Engineer: A phenylalanine sits on a strand of this site, amid many charged residues. The target is an EFTu-like domain-containing protein, with this sequence: MPEEKIGSVFDYFAKIGVAAVRIEEGTLRVGDTIHIKGHTTDFTQQVTSMQIEKQPVEEAKPGDEVGIKVEDRVRRGDKVYKVIE

The starting antibody Fv is: VH: EVQLQESGPSLVKPSQTLSLTCSVTGDFNPFGKWSWIRKFPGNKLEYMGYITGSGNTNYHPSLKSRISITRDTSKNQYYLQLNSVTTEDTATYYCARNSGTYWGQGTSVTVSS VL: DIVLTQSPATLSVTPGDSVSLSCRASQSVGNNLHWYQQKSHESPRLLIKYVKYLQSGIPSRFSGSGSGTDFTLSINSVETEDFGMYFCQQDNDNNATFGGGTKLEIK

Predicted structure:
């Protein structure tokens, strides 16, 4: 499955299951499939929601720092890839 | 729009602790980073470290033994402490948000006897 | 530490000239390279993030290119308000670093 790195995790809010992700390349949209990978992290999920500032957004672009609901624990430094269909 | 303002002493004696406050007004973004950066005489910039919305910190290795970055989210304030200062710590200190998307005005600190 | 080497240290030009400022990294930083401008008595201002993405409000005469270890900031037709210091910055690893800067000054 081709993948493009689109960003990285810089924070994680365990109580609400949200990763703070910095978008570094490309565009991420709600509904995209992402692969989150790091030393202790390796899983794939759909992006079901994103927030910038406290507002839901449908897309995120380079330089955006977004909250993404995640299905499993992530750690700072984990890389986020967009799965290309 | 986020606005940042640094405050603290302009003169600190060697061996003392430098303590600075970054006061934030405007929208609060829980998913951002808050950084401290300083500019030395001669126009050299040094990234000192950051604190995240969940309270995690990361410090430049050369400063790790004497730097502390903390926060009080109820006051929208972020703090820098730099212990055991020397004249080489004389600089303009800036707080910044989201890797430098927003910068404070800077505060000049001189370390001198 | 990843060292960023900017060249030239000083660039003297006449308004209307087009210029290129170089930033070289001691090892690959991928696309995690950003450009800042700092004018006298002002705070730094982000111009370009992630090599090529222009910040909102920055004039289109500014552009960025490069990858890996070699990066360029280009200014097409320098205007009088463009004089000042230009810094590159990387944040590819845990230790964000700045370049030494290029001073853009009037000839």
């Amino acid at each position: 499955m081709p993948e493009e790195k689109i960003g990285s995790v810089f924070d994680y809010f365990a109580k609400i299951g949200v990763a703070a992700v910095r978008i570094e390349e490309g565009t991420l949209r709600v509904g995209d499939t992402i692969h989150i990978k790091g030393h202790t992290t390796d899983f794939t999920q759909q992006v079901t929601s994103m927030q910038i500032e406290k507002q839901p957004v449908e897309e995120a672009k380079p330089g955006d720092e977004v909250g993404i609901k995640v299905e499993d624990r992530v750690r700072r430094g984990d890389k986020v890839y967009k799965v290309i269909e | 729009e986020v606005q940042l303002q640094e405050s603290g002493p302009s003169l600190v004696k060697p061996s003392q602790t430098l303590s600075l406050t970054c006061s934030v007004t405007g929208d609060f973004n829980p998913f951002g980073k808050w950084s401290w950066i300083r500019k030395f005489p001669g126009n050299k910039l040094e990234y000192m470290g950051y604190i995240t919305g969940s309270g995690n910190t990361n410090y430049h290795p050369s400063l790790k033994s004497r730097i502390s970055i903390t926060r009080d989210t109820s006051k929208n304030q972020y703090y820098l402490q730099l212990n055991s200062v020397t004249t080489e710590d004389t600089a303009t200190y800036y707080c910044a948000r989201n890797s430098g998307t927003y910068w404070g005005q800077g505060t000049s600190v001189t370390v001198s006897s | 530490d990843i060292v960023l080497t900017q060249s030239p240290a000083t660039l003297s030009v006449t308004p209307g000239d087009s210029v290129s400022l170089s930033c070289r990294a001691s090892q690959s930083v991928g696309n995690n390279l950003h450009w800042y401008q700092q004018k006298s008595h002002e705070s730094p201002r982000l111009l370009i993030k992630y090599v090529k993405y222009l910040q909102s409000g920055i004039p289109s005469r500014f552009s960025g290119s490069g990858s890996g270890t070699d990066f360029t900031l280009s200014i097409n037709s320098v205007e009088t308000e463009d004089f000042g210091m230009y810094f590159c910055q990387q944040d590819n690893d845990n230790n964000a670093t700045f370049g030494g800067g290029t001073k853009l000054e009037i000839k």

Analyst: That is F13. Target residues go unprefixed, H: and L: mark the heavy and light chains, and numbering is sequential along each. The structures are modeled, so every binding effect is a prediction, not a measurement. The template is the best design so far.

Engineer: What does H:G32P do in CDR-H1?

Analyst: It is predicted to bind worse. The glycine grazes F10 and E65, and the mutant has no reliable pose. Proline may restrict the backbone too much here.

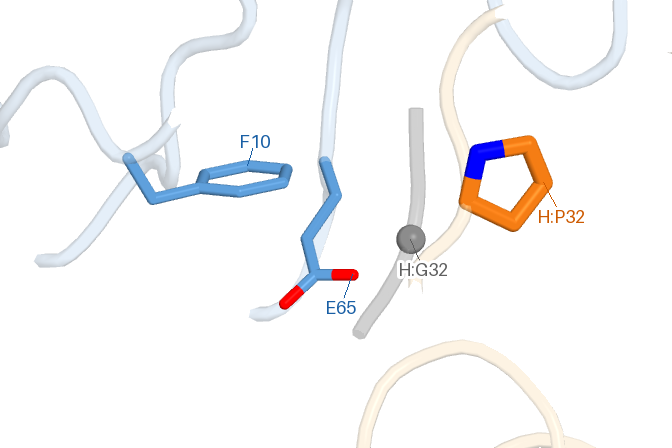
H:G32P near F10 and E65, with the old side chain gray, the new one orange and target residues blue. In every panel, a dashed line is a polar contact in that particular model; the text counts only contacts that most of the models share.

Engineer: And H:P30S with H:G53R?

Analyst: The pair ranks lower. H:P30 only brushes F13 and E53, while H:G53 in CDR-H2 hydrogen-bonds to D11 through its backbone. Arginine might crowd that close approach, but the mutant's placement is uncertain and neither replacement is isolated.

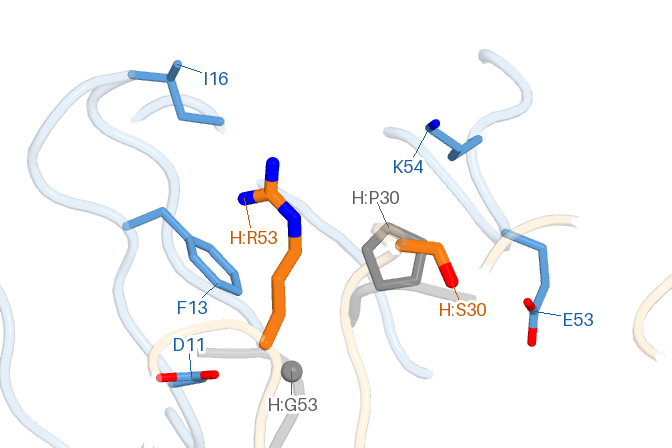
H:P30S and H:G53R with D11, F13 and E53.

Engineer: What about H:P30E, L:N31G and L:K52S?

Analyst: The predicted effect is negative. In the template, L:N31 hydrogen-bonds to E25 and the E24 backbone, and L:K52 forms a salt bridge with E25. No dependable pose emerges, but removing those partners, or adding an acid near E53, could explain it.

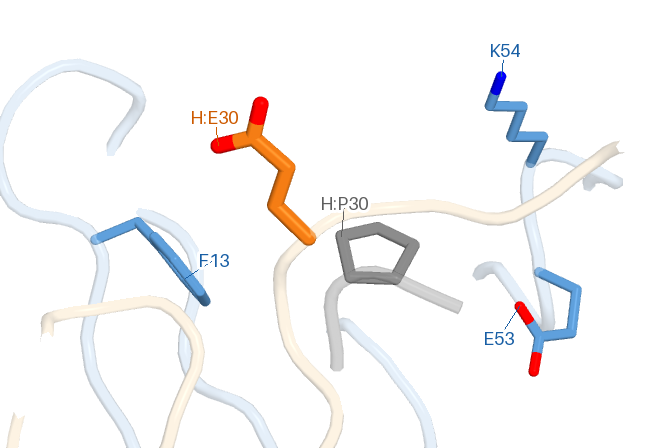
H:P30E with F13, E53 and K54.

Engineer: How does H:S99M fare in CDR-H3?

Analyst: It ranks higher and becomes the template. The serine skims R22 and E65, and methionine makes no stable contact. Elsewhere, H:F31 reaches V66, and E65 gains a salt bridge from H:R97 and a hydrogen bond from H:N98, so the benefit may be indirect.

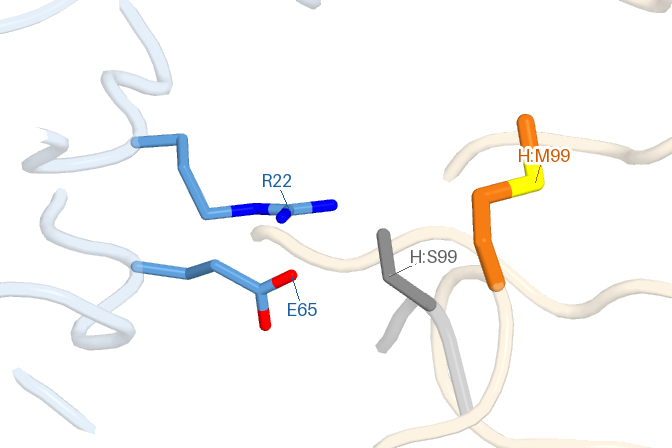
H:S99M with R22 and E65.

Engineer: What happens with H:F28S and H:N29D?

Analyst: This mutant is predicted to bind far worse and cannot be placed with confidence. H:F28 hardly meets E53, but H:N29 rests against it and hydrogen-bonds to the E53 and E65 backbones. Aspartate would remove a donor and put negative charge among acids, though losing the phenylalanine may also matter.

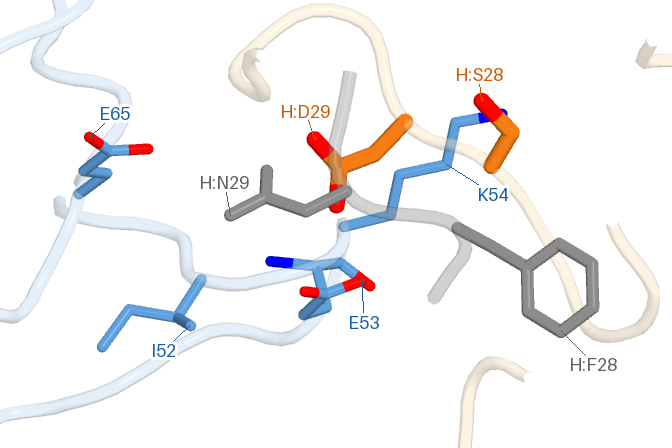
H:F28S and H:N29D with E53, K54 and E65.

Engineer: And L:N32K in CDR-L1?

Analyst: It is inferior by the score. The asparagine lightly touches E24, which seems a natural partner for lysine. With no trustworthy pose, the contacts offer no explanation.

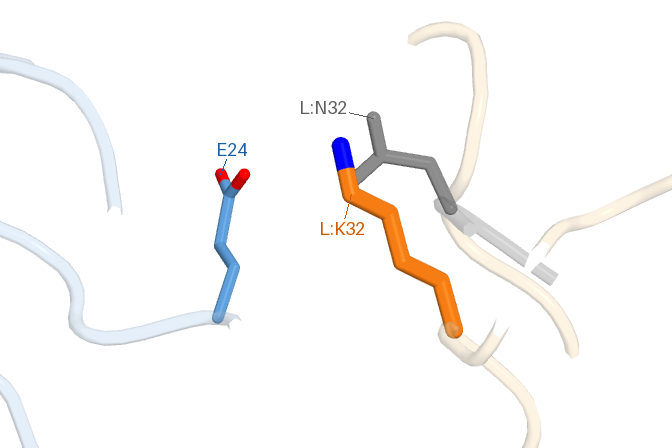
L:N32K beside E24.

Engineer: What if H:P30I, H:N98S and L:N32K come together?

Analyst: The predicted effect is positive, and all three enter the template. Position H:30 trades contact with K54 for F13, a suitable neighbor for isoleucine. H:S98 keeps the hydrogen bond to E65, L:K32 forms a salt bridge with E24, and H:M99 now leans on R22. Since the lysine alone ranks lower, its value apparently depends on context.

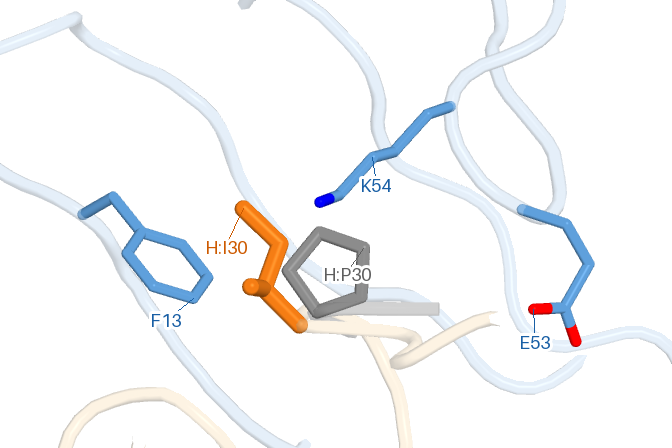
H:P30I with F13, E53 and K54.

Engineer: How about H:G53A with L:K52R?

Analyst: They rank far lower. The original residues supply a backbone hydrogen bond to D11 and a salt bridge to E25, and the mutant's pose is unresolved. Both mutants replacing H:G53 lose ground, suggesting little room there, although each carries another change.

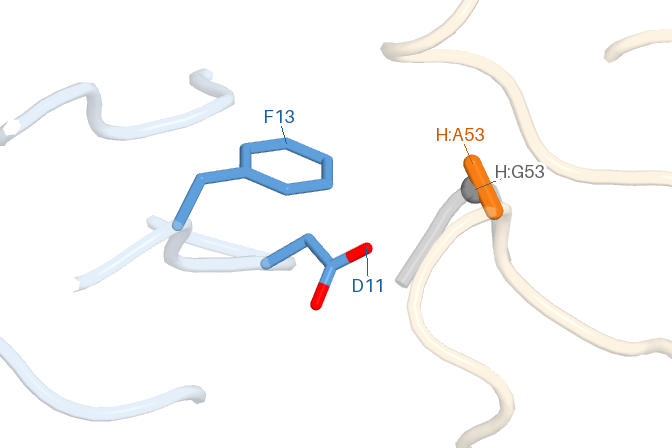
H:G53A with D11 and F13.

Engineer: What do H:D27H, H:F28Q and H:G32S do?

Analyst: This mutant is superior by the score and takes over as the template. Histidine keeps the contact with E53 without aspartate's like charge. H:Q28 makes a backbone hydrogen bond to E53, and H:S32 hydrogen-bonds to E65. Together these may outweigh losing the bridge from H:R97 to E65 and bringing L:K32 near the target's K5.

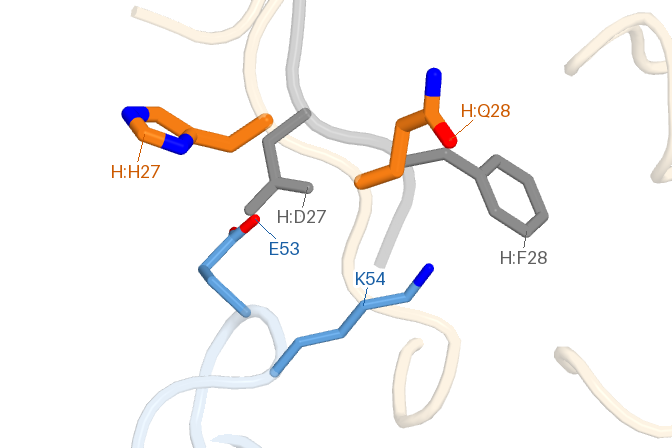
H:D27H and H:F28Q with E53 and K54.

Engineer: And H:F31Y, H:K33F and H:S98H?

Analyst: The predicted effect is strongly negative. Tyrosine stays against F13, V18, A20 and G67, losing V66 but hydrogen-bonding to Q51. H:F33 touches F10 as lysine does, and H:H98 adds R22 to the existing E65 hydrogen bond. Salt bridges even appear from H:R97 to E65 and L:D91 to R22. These contacts do not account for the drop.

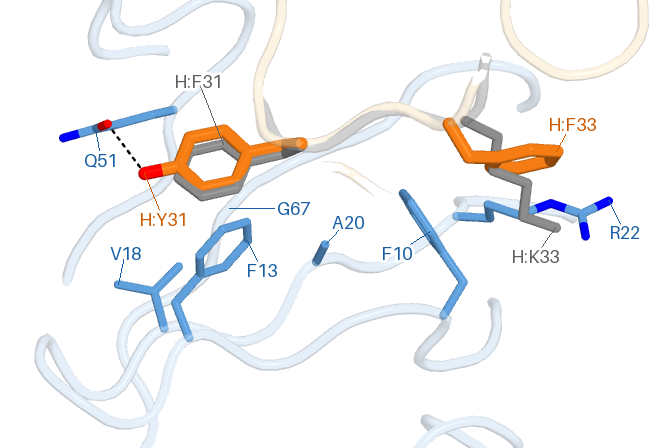
H:F31Y and H:K33F with F10, F13, V18, R22 and Q51.

Engineer: What about H:K33E?

Analyst: It is predicted to bind better and is carried forward. Lysine lies against F10, whereas glutamate forms salt bridges with R22 and R76. H:Y50 also hydrogen-bonds to R76, taking over the contact from H:N56. This lone replacement suggests that the arginines favor an acid here.

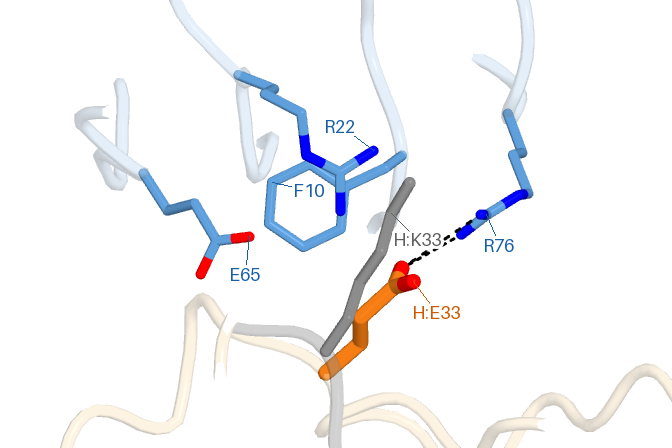
H:K33E with F10, R22 and R76.

Engineer: How does H:F31Y do with L:N94D?

Analyst: The pair ranks higher, and the template takes both. In CDR-L3, a faint contact with R76 becomes a salt bridge. Tyrosine retains F13, V18, Q51, V66 and G67 but loses A20. L:K32 settles against E24, while L:K52 and L:Y53 release E25. The new charge pair plausibly helps, though it is not isolated, and tyrosine is at least tolerated in this setting.

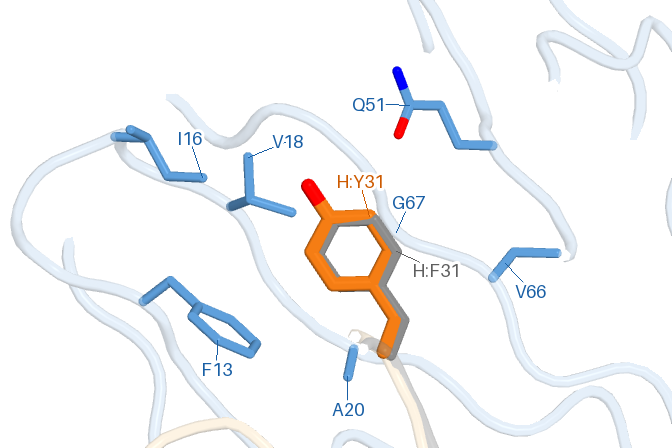
H:F31Y with F13, V18, Q51, V66 and G67.

Engineer: And H:Y31H?

Analyst: That is inferior by the score. Histidine keeps F13 and G67 and picks up A20, but gives up V18, Q51 and V66, while H:I30 gains K54. The smaller, more polar ring probably covers this largely hydrophobic patch less well.

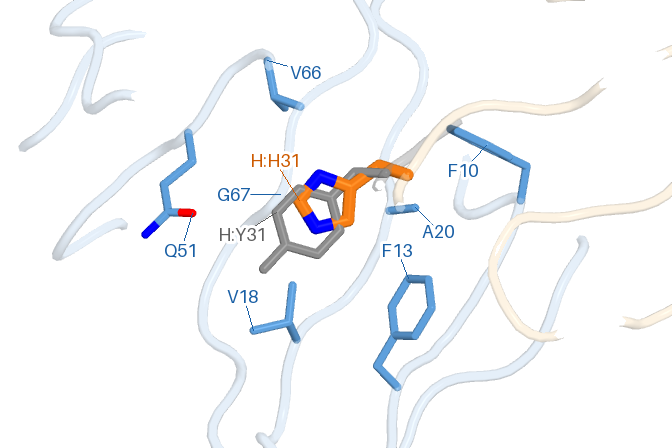
H:Y31H with F13, V18, A20, Q51 and V66.

Engineer: What comes of H:H27D with L:Q55N?

Analyst: The ranking is about level, so the template stays. Aspartate again puts like charge near E53, and neither residue at L:55 has a lasting contact. L:K52 and L:Y53 regain E25 and L:K49 meets G63, while L:K32 fits less closely against E24. These shifts may cancel, or histidine may simply matter little.

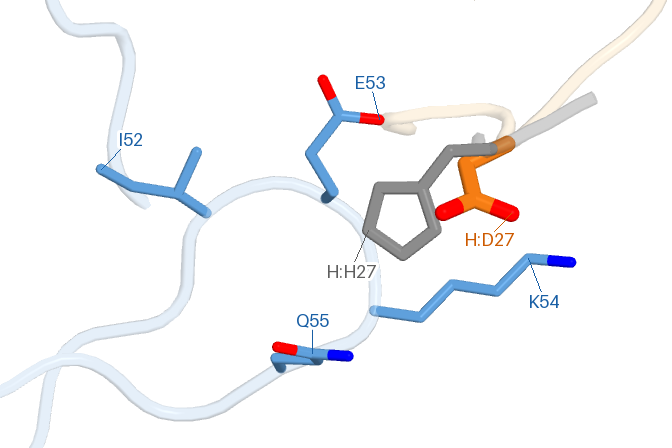
H:H27D with E53 and K54.

Engineer: And H:N29S with L:Y50F?

Analyst: The predicted effect is neutral, and neither is kept. Serine stays against E53, exchanging asparagine's hydrogen bond to the E65 backbone for a backbone hydrogen bond with E53. In CDR-L2, phenylalanine keeps E24 and adds R22, so the tyrosine hydroxyl seems dispensable here.

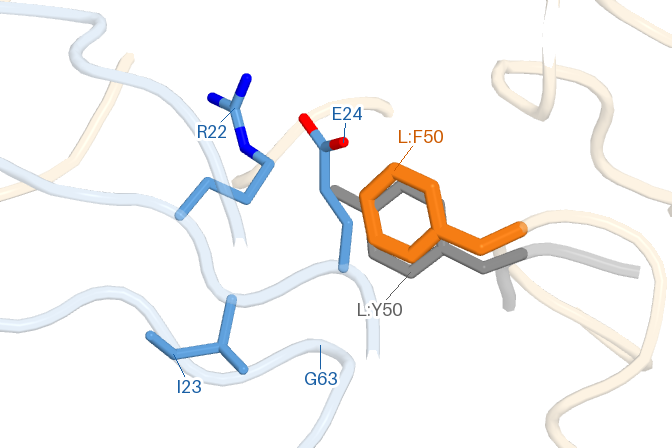
L:Y50F with R22 and E24.

Engineer: Which design comes out best overall?

Analyst: The template that adds H:F31Y and L:N94D. It ranks far above the start and has a confidently modeled interface: VH: EVQLQESGPSLVKPSQTLSLTCSVTGHQNIYSEWSWIRKFPGNKLEYMGYITGSGNTNYHPSLKSRISITRDTSKNQYYLQLNSVTTEDTATYYCARSMGTYWGQGTSVTVSS VL: DIVLTQSPATLSVTPGDSVSLSCRASQSVGNKLHWYQQKSHESPRLLIKYVKYLQSGIPSRFSGSGSGTDFTLSINSVETEDFGMYFCQQDNDDNATFGGGTKLEIK

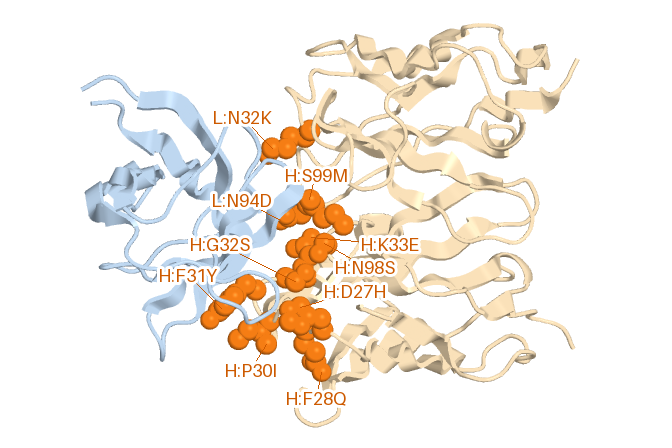
The final complex, with the target pale blue, the binder pale orange and side chains that differ from the start as orange spheres.

Engineer: So what does this target want from a binder?

Analyst: The predictions favor a large aromatic at H:31 over F13, V18 and V66, with isoleucine at H:30 alongside. They favor acids at H:33 and L:94 facing the R22 and R76 patch, supported by H:Y50 and H:M99. The target's own acids suit donors and bases: H:T52, H:G53 and H:S54 for D11, serines at H:32 and H:98 for E65, H:R97 for E53 and, in the right context, L:K32 for E24. A small neutral polar residue fits H:29.

They argue against proline at H:32 and histidine at H:31. Less certainly, since the replacements come in combination, they disfavor a side chain at H:53, an acid at H:29 or H:30, and bulky rings at H:33 and H:98 together.